# Minibinder variants against Immunity protein 64

The target is Immunity protein 64 from Paenibacillaceae, or possibly one domain of it.

Target sequence: MGSTINIGLVYNDSKAIGKILEKLLGLVVENNGHFQSVKFCEDYDGESWIELDYPNMDTTFIDKMTKSYFVQIQSCLDLFQIEQLKTDIRIEKYDEFFGLLLLFNEDEILPNYSIESLEKITNSIINFIVEVHPVLNFDYAFCDHEAEIEYSPKEFKPEKYSLSFLPNLTNGVLGVRKSSWEINGLTERR

Starting binder: GPNPDDLTDDEIVEYLAERDLELTKDDSGAWRLEDLDGNEWYMKTAKDALKFVQSGDVEEFLAQ

Co-folded model of the target and the binder:
């Protein structure tokens, strides 16, 4: 897989990761999605790995995955008006926070490699995150080229990402901070 | 400021426009508030947008 565009959904550890994951996996199924494989580590030293093709994502299996510090799920779903878009889902646990990272192949979501297609996919990503916010209840979200989860909700630096999503407690308002993209040969971050 | 419950959606849009805040309803049915710098906020109703502006939360968001 080449370069990726990544969506991160980040949570204080007070939020119930199992329920959040159930809702995310449910959204995949609701959008004609399939789970192709899962890989996760059972131990803190990274020595015992479970790897399964075509897993059954029932409650027992989800509970098992959420005890791991690192989970990778390979899936596809209909998203951004693209049929069966390849979507890797990564679960990462840290001290006092955790996150869900959605990885999309840049080639698949930016097929025309133009400013117009970048604007369209940017708006589609914003609409998606706005729509899932009430369901997934993240403490913050971001989207950027090759981005990783780096900050707890308390330490979040919205200026570091092309798109940053900041829930406000008053009236369920979701703030969106837009910045530049750094897409090779198309945009510059400065 | 005005009580949001006393205004129609159009009156709220006009009130916010006088303050350089564009309020529109997007294709998903959510209301989008946008300032001159391109910051965006999404909410369920136009009244929620006016409440958000009147609470001072716009300024708190921008201070981040």
């Amino acid at each position: 897989m080449g370069s990726t565009i990544n969506i991160g959904l980040v949570y204080n550890d007070s939020k119930a990761i199992g329920k959040i994951l159930e809702k995310l996996l449910g959204l995949v199924v609701e959008n004609n999605g399939h789970f192709q494989s899962v890989k996760f580590c059972e131990d803190y030293d990274g020595e015992s790995w479970i790897e399964l093709d075509y897993p059954n994502m029932d409650t027992t299996f989800i509970d098992k995955m959420t005890k791991s510090y690192f989970v990778q799920i390979q899936s596809c779903l209909d998203l951004f008006q693209i049929e069966q878009l390849k979507t890797d889902i990564r679960i990462e646990k840290y001290d006092e926070f955790f996150g869900l990272l959605l990885l999309f192949n840049e080639d698949e979501i930016l097929p025309n490699y133009s400013i117009e297609s970048l604007e369209k996919i940017t708006n589609s990503i914003i609409n998606f995150i706005v729509e899932v916010h009430p369901v997934l209840n993240f403490d913050y979200a971001f989207c950027d080229h090759e981005a990783e989860i780096e900050y707890s909700p308390k330490e979040f630096k919205p200026e570091k990402y092309s798109l940053s999503f900041l829930p406000n407690l008053t009236n369920g308002v979701l703030g969106v901070r837009k910045s530049s993209w750094e897409i090779n040969g198309l945009t510059e971050r400065r | 400021g005005p009580n949001p419950d006393d205004l129609t959606d159009d009156e709220i849009v006009e009130y916010l426009a006088e303050r350089d805040l564009e309020l529109t309803k997007d294709d998903s049915g959510a209301w989008r508030l946008e300032d001159l710098d391109g910051n965006e906020w999404y909410m369920k109703t136009a009244k929620d947008a006016l409440k958000f502006v009147q609470s001072g939360d716009v300024e708190e968001f921008l201070a981040q």

All structures and outcomes here come from comparing computed models, not from measurement.

## F61I

With F61I, the design is predicted to bind more weakly than the start. Phe61, in the binder's third helix, rests against target Leu166 and Gly175. The mutant has no reliable pose, perhaps because branched isoleucine cannot cover the backbone exposed at a glycine as a flat ring can.

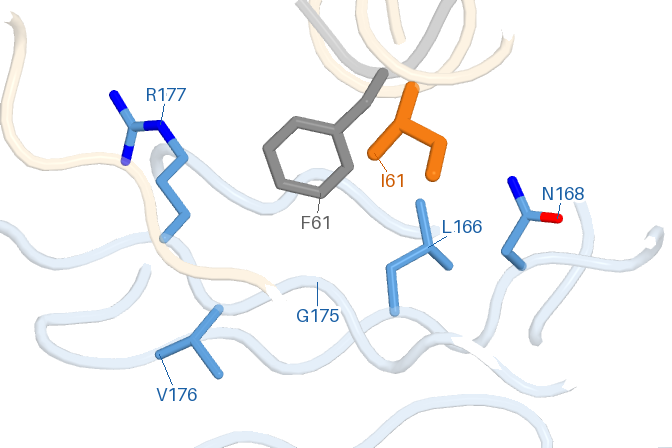
F61I, with the old side chain gray, the new one orange, and target residues including Leu166 and Gly175 blue. Only one of the repeated predictions is pictured each time, with dashes for its possible hydrogen bonds; a bond that most other predictions lack is treated as absent in the text.

## S28L/W41S

S28L/W41S scores far below the incumbent. Binder Ser28 lies in a loop without persistent target contact, while Trp41, in the third strand, covers target Val173 and Gly175. The mutant cannot be placed confidently. Losing the indole is the likelier cause, though neither mutation is tested alone.

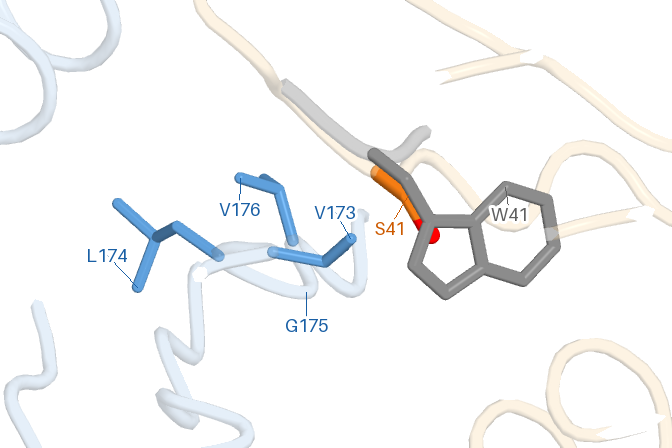
W41S beside target Val173 and Gly175.

## F52K

Predicted binding is far weaker with F52K. Phe52, in the binder's second helix, lies against target Asn168 and Val173. Lysine yields no dependable pose, plausibly because it puts a charge beside the nonpolar valine.

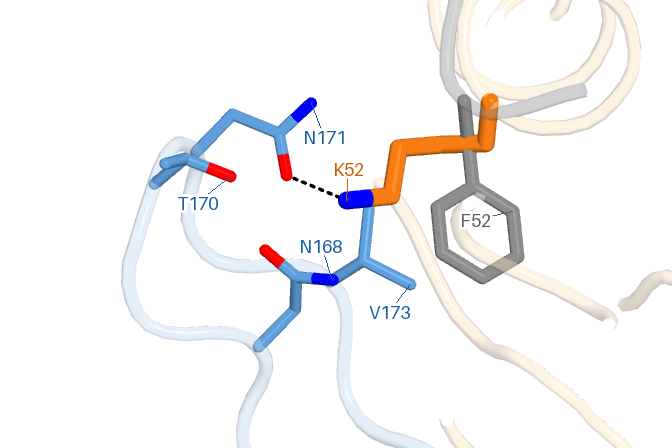
F52K near target Asn168, Asn171 and Val173.

## F52Y

The F52Y design is predicted to bind more tightly and becomes the incumbent. Tyrosine keeps the packing against target Val173 but drops that against Asn168. Its hydroxyl may suit the polar edge of this patch, although the contacts do not explain the gain.

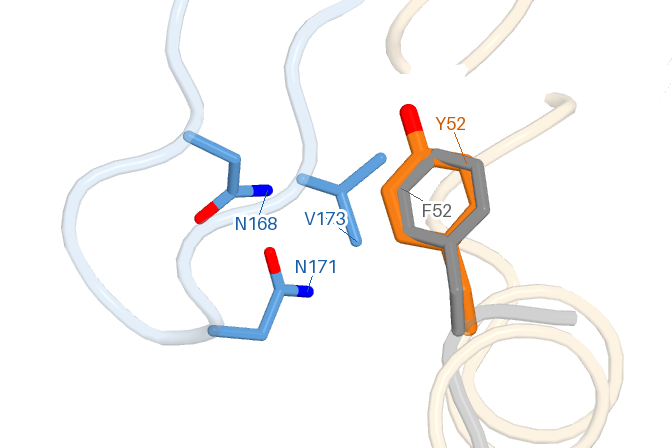
F52Y alongside target Asn168, Asn171 and Val173.

## Q64L

Q64L leaves predicted binding about the same and is not kept. The binder's terminal Gln64 only grazes target Leu166 and Arg177. Leucine settles against that same Leu166, but hydrophobic contact from the chain's end seems to add little.

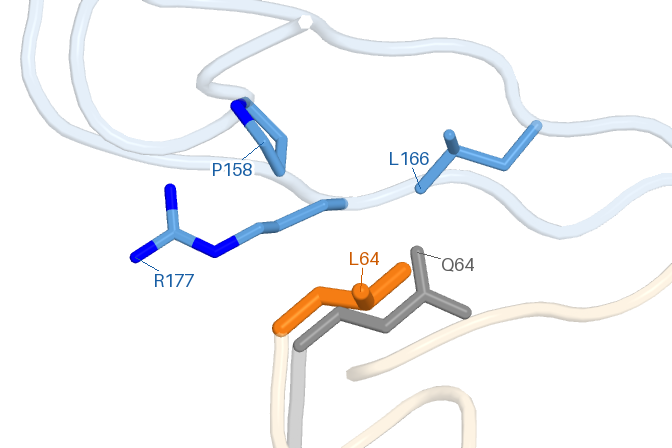
Q64L near target Pro158, Leu166 and Arg177.

## E40K/W41F

Together, E40K/W41F make predicted binding much weaker. In the binder's third strand, Glu40 forms a backbone hydrogen bond with target Val176 and a salt bridge with target Lys178. The mutant lacks a convincing pose. The new lysine may repel the target's, and phenylalanine may cover target Val173 and Gly175 less fully than tryptophan, but these effects cannot be separated.

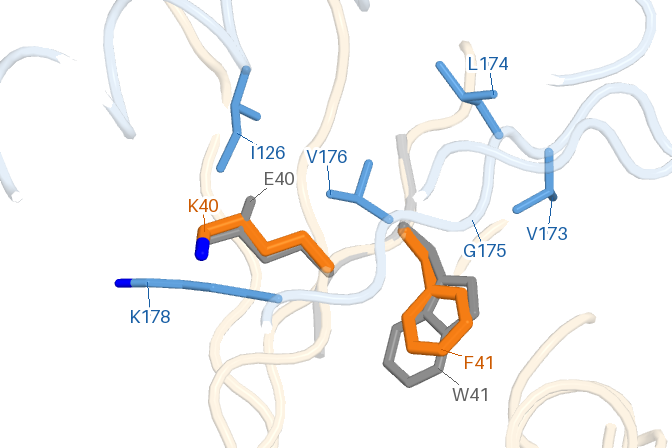
E40K/W41F with target Val173, Gly175, Val176 and Lys178.

## E40A

E40A scores below the incumbent. Alanine preserves the backbone hydrogen bond to target Val176 but loses both the packing and the salt bridge with Lys178. A methyl group appears too small to offer anything in their place.

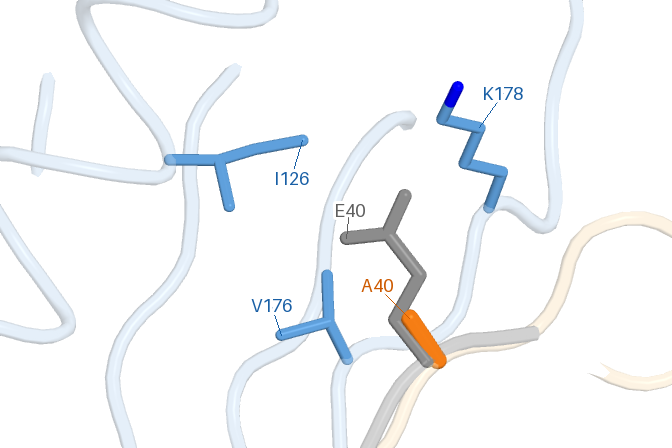
E40A beside target Ile126, Val176 and Lys178.

## Y52E

With Y52E, the design is predicted to bind far more weakly. The ring that lay against target Val173 is gone, and no reliable pose remains. As lysine also fares badly here, the site seems to prefer an aromatic surface to a charge of either sign.

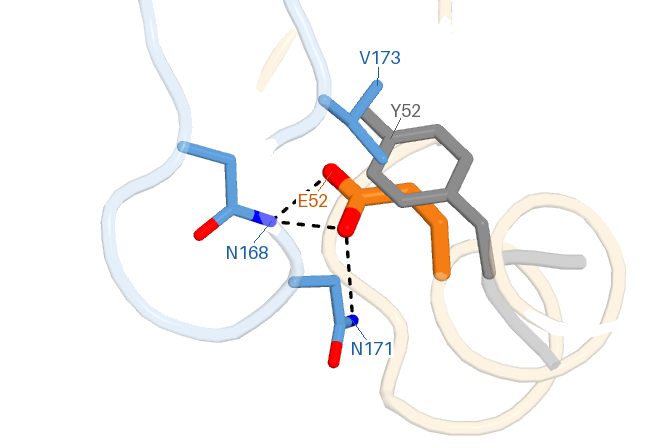
Y52E near target Asn168, Asn171 and Val173.

## F61I on the Tyr52 background

F61I, now made in the binder carrying Tyr52, scores far below the incumbent. Here binder Phe61 contacts target Leu166, Gly175, Val176 and Arg177, and isoleucine again leaves the pose uncertain. The ring's broader footprint in this background may account for the larger penalty.

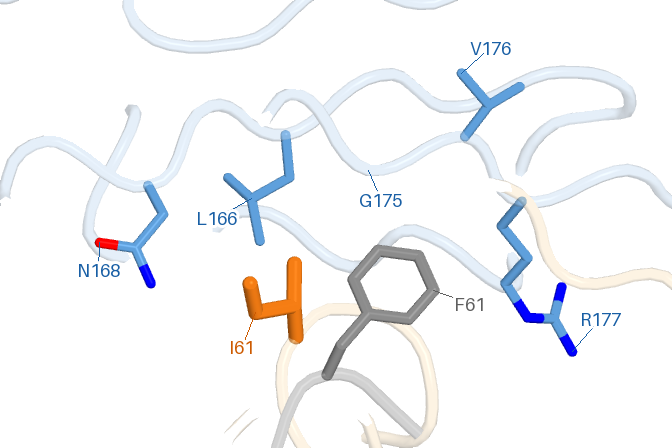
F61I among target Leu166, Gly175, Val176 and Arg177.

## Y42E

Y42E weakens predicted binding sharply. Tyr42, in the binder's third strand, nestles against target Ile126, Val130 and Val176 while its backbone hydrogen-bonds to that of Leu174. The mutant cannot be positioned with confidence, probably because a carboxylate is costly to bury among these hydrocarbon side chains.

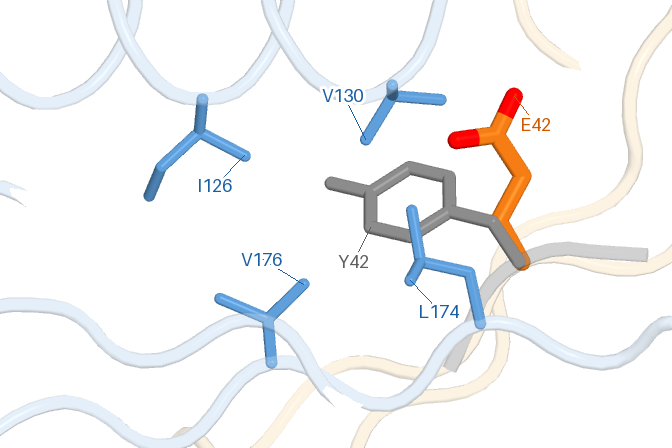
Y42E laid onto the earlier design's pose, with target Ile126, Val130, Leu174 and Val176.

## E40Q/D57S

Predicted binding is far stronger with E40Q/D57S, and both mutations join the incumbent. Binder Gln40 gives up the salt bridge to target Lys178, keeps the backbone bond to Val176 and now also packs against that valine. In the binder's third helix, Ser57 loses the hydrogen bond that aspartate made to target Asn171. Elsewhere, binder Asn39 gains a hydrogen bond to the backbone of target Lys178, and binder Tyr42 loses touch with target Ile126.

The strands may pair more snugly, or shedding acidic groups may lower the cost of displacing water. Neither mutation can be credited alone.

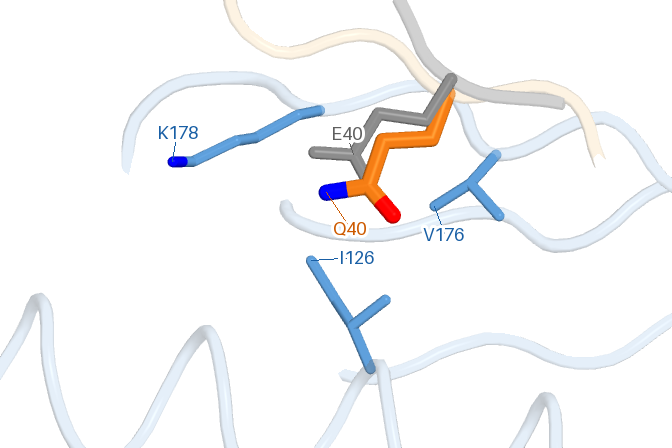
E40Q beside target Ile126, Val176 and Lys178.

## G38Q/W41S

The G38Q/W41S design scores far below the incumbent. Gly38, in the binder's third strand, only brushes target Lys178, whereas binder Trp41 lies over target Val173 and Gly175. No trustworthy pose emerges. This again suggests that the indole matters, though replacing the glycine could also hurt.

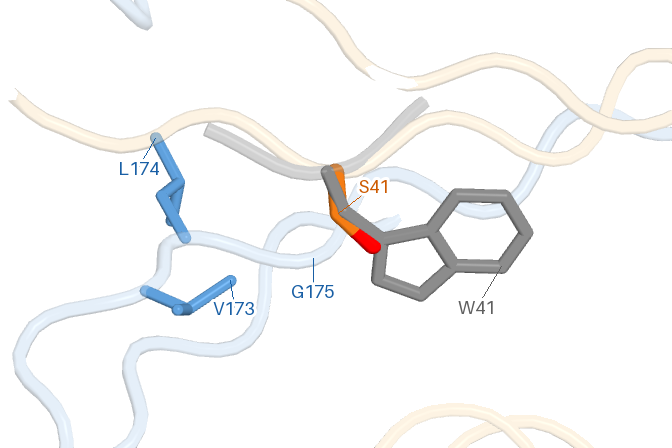
W41S facing target Val173, Leu174 and Gly175.

## Y42K

The binder with Y42K is predicted to bind much more weakly. Lysine retains the backbone bond to target Leu174 and still reaches Val130, but the contact with Val176 disappears. Taken with Y42E, this suggests that the patch needs a broad, uncharged side chain as well as backbone pairing.

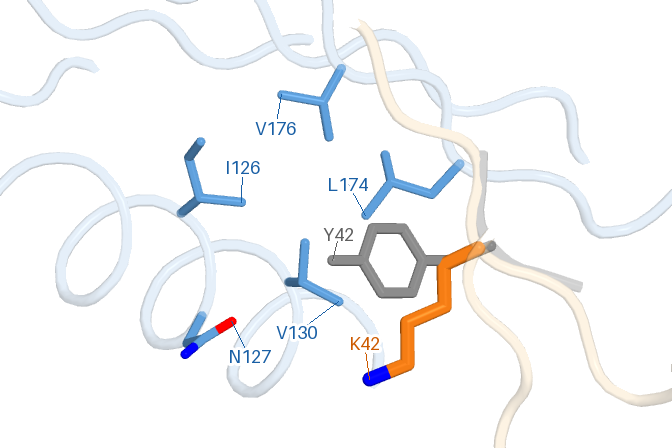
Y42K among target Ile126, Val130, Leu174 and Val176.

## D37R/G38A

D37R/G38A gives far weaker predicted binding. The binder's loop residue Asp37 and neighboring Gly38 each lightly touch target Lys178; afterwards, only the alanine does. So small a contact change does not explain the drop. Arginine may repel the lysine, or alanine may strain a backbone shape that glycine allows.

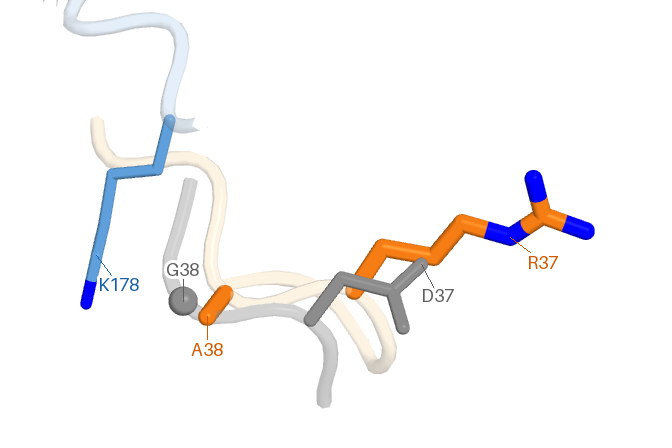
D37R/G38A near target Lys178.

## S57E/Q64L

S57E/Q64L scores below the incumbent. Binder Glu57 hydrogen-bonds to target Asn171 where serine had no lasting contact, and binder Leu64 meets target Pro158 where glutamine only skimmed Leu166 and Arg177. Added contacts thus need not help. Since Q64L alone made little difference earlier, glutamate is the likelier burden, although the background has changed.

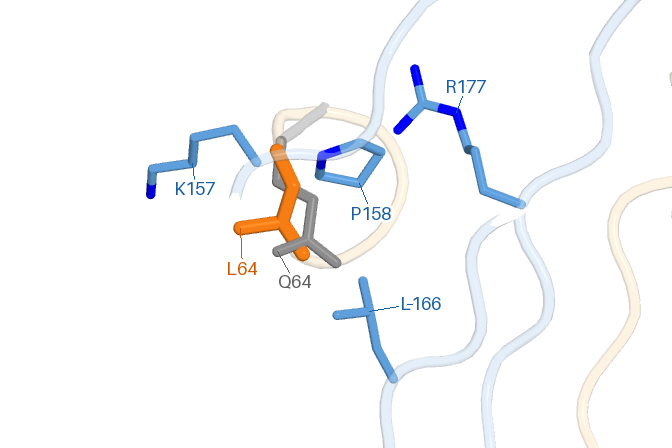
Q64L with target Lys157, Pro158, Leu166 and Arg177.

## F61S

Predicted binding is much weaker with F61S. The ring's packing across target Leu166, Gly175, Val176 and Arg177 gives way to a backbone hydrogen bond with that arginine. Binder Asn39 also loses its bond to target Lys178. Like isoleucine, serine seems unable to stand in for an aromatic face.

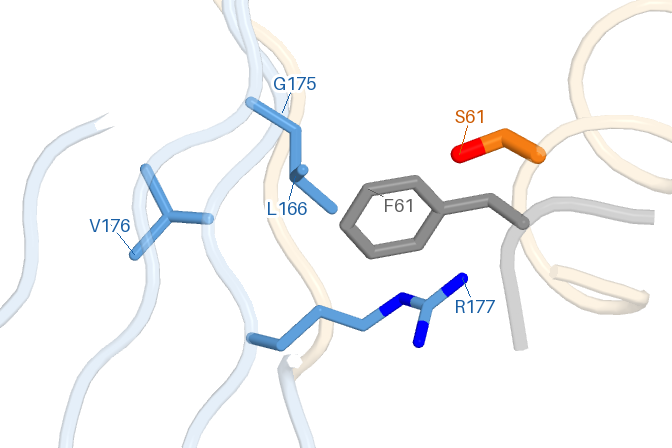
F61S among target Leu166, Gly175, Val176 and Arg177.

## D26L

D26L scores above the incumbent and is kept. Neither aspartate nor leucine at this position in the binder's first strand makes sustained contact with the target, so the contacts offer no explanation. An indirect effect on the binder's fold or net charge is possible.

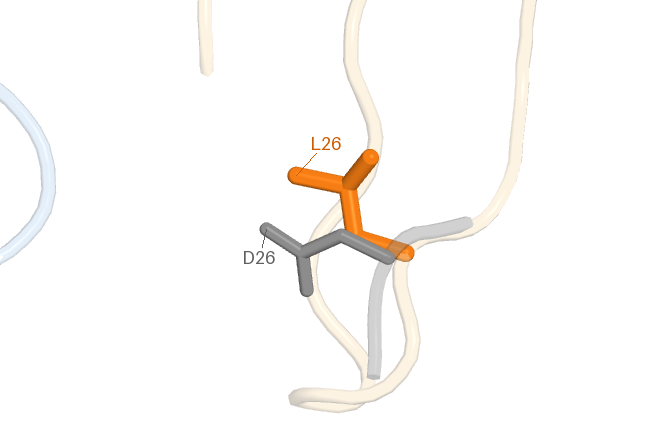
D26L, with no target residue close enough to be drawn.

## D26L/E40Q/F52Y/D57S

The best design overall carries D26L/E40Q/F52Y/D57S. It is predicted to bind far more tightly than the start, and its interface is modelled with confidence.

Final binder: GPNPDDLTDDEIVEYLAERDLELTKLDSGAWRLEDLDGNQWYMKTAKDALKYVQSGSVEEFLAQ

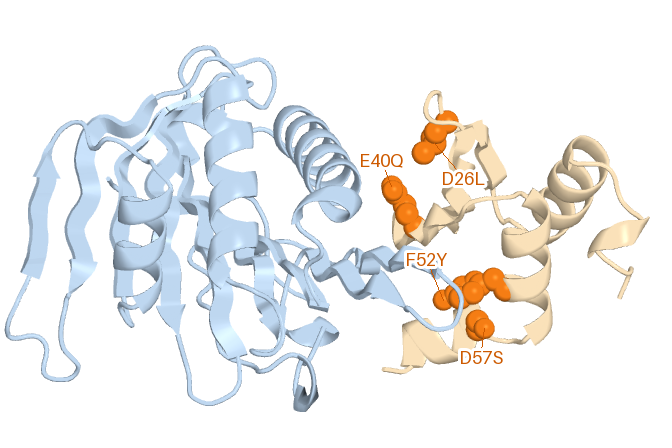
The whole final complex, with the target pale blue, the binder pale orange and the side chains of D26L/E40Q/F52Y/D57S as orange spheres.

## What this target wants from a binder

The predictions favor a binder strand paired with the target strand spanning Val173 to Lys178. Binder Gln40 and Tyr42 bond backbone to backbone with target Val176 and Leu174 respectively, and binder Asn39 adds a hydrogen bond to the backbone of target Lys178.

Around this pairing, the models favor large, mostly aromatic side chains. On the binder's strand, Trp41 covers target Val173 and Gly175, Tyr42 meets target Val130 and Val176, and Met43 touches target Val173. From the binder's helices, Tyr52 rests against target Asn171 and Val173, while Phe61 spans target Leu166 and Gly175 through Arg177. Uncharged Gln40 and Ser57 are favored in the binder as a pair, as is Leu26 away from the interface.

The predictions argue against charge at binder positions 42 and 52, loss of the ring at 61, and alanine at 40. Replacing binder Trp41, altering Asp37 and Gly38, or placing lysine at 40 or glutamate at 57 also looks unfavorable, though that evidence comes only from paired mutations.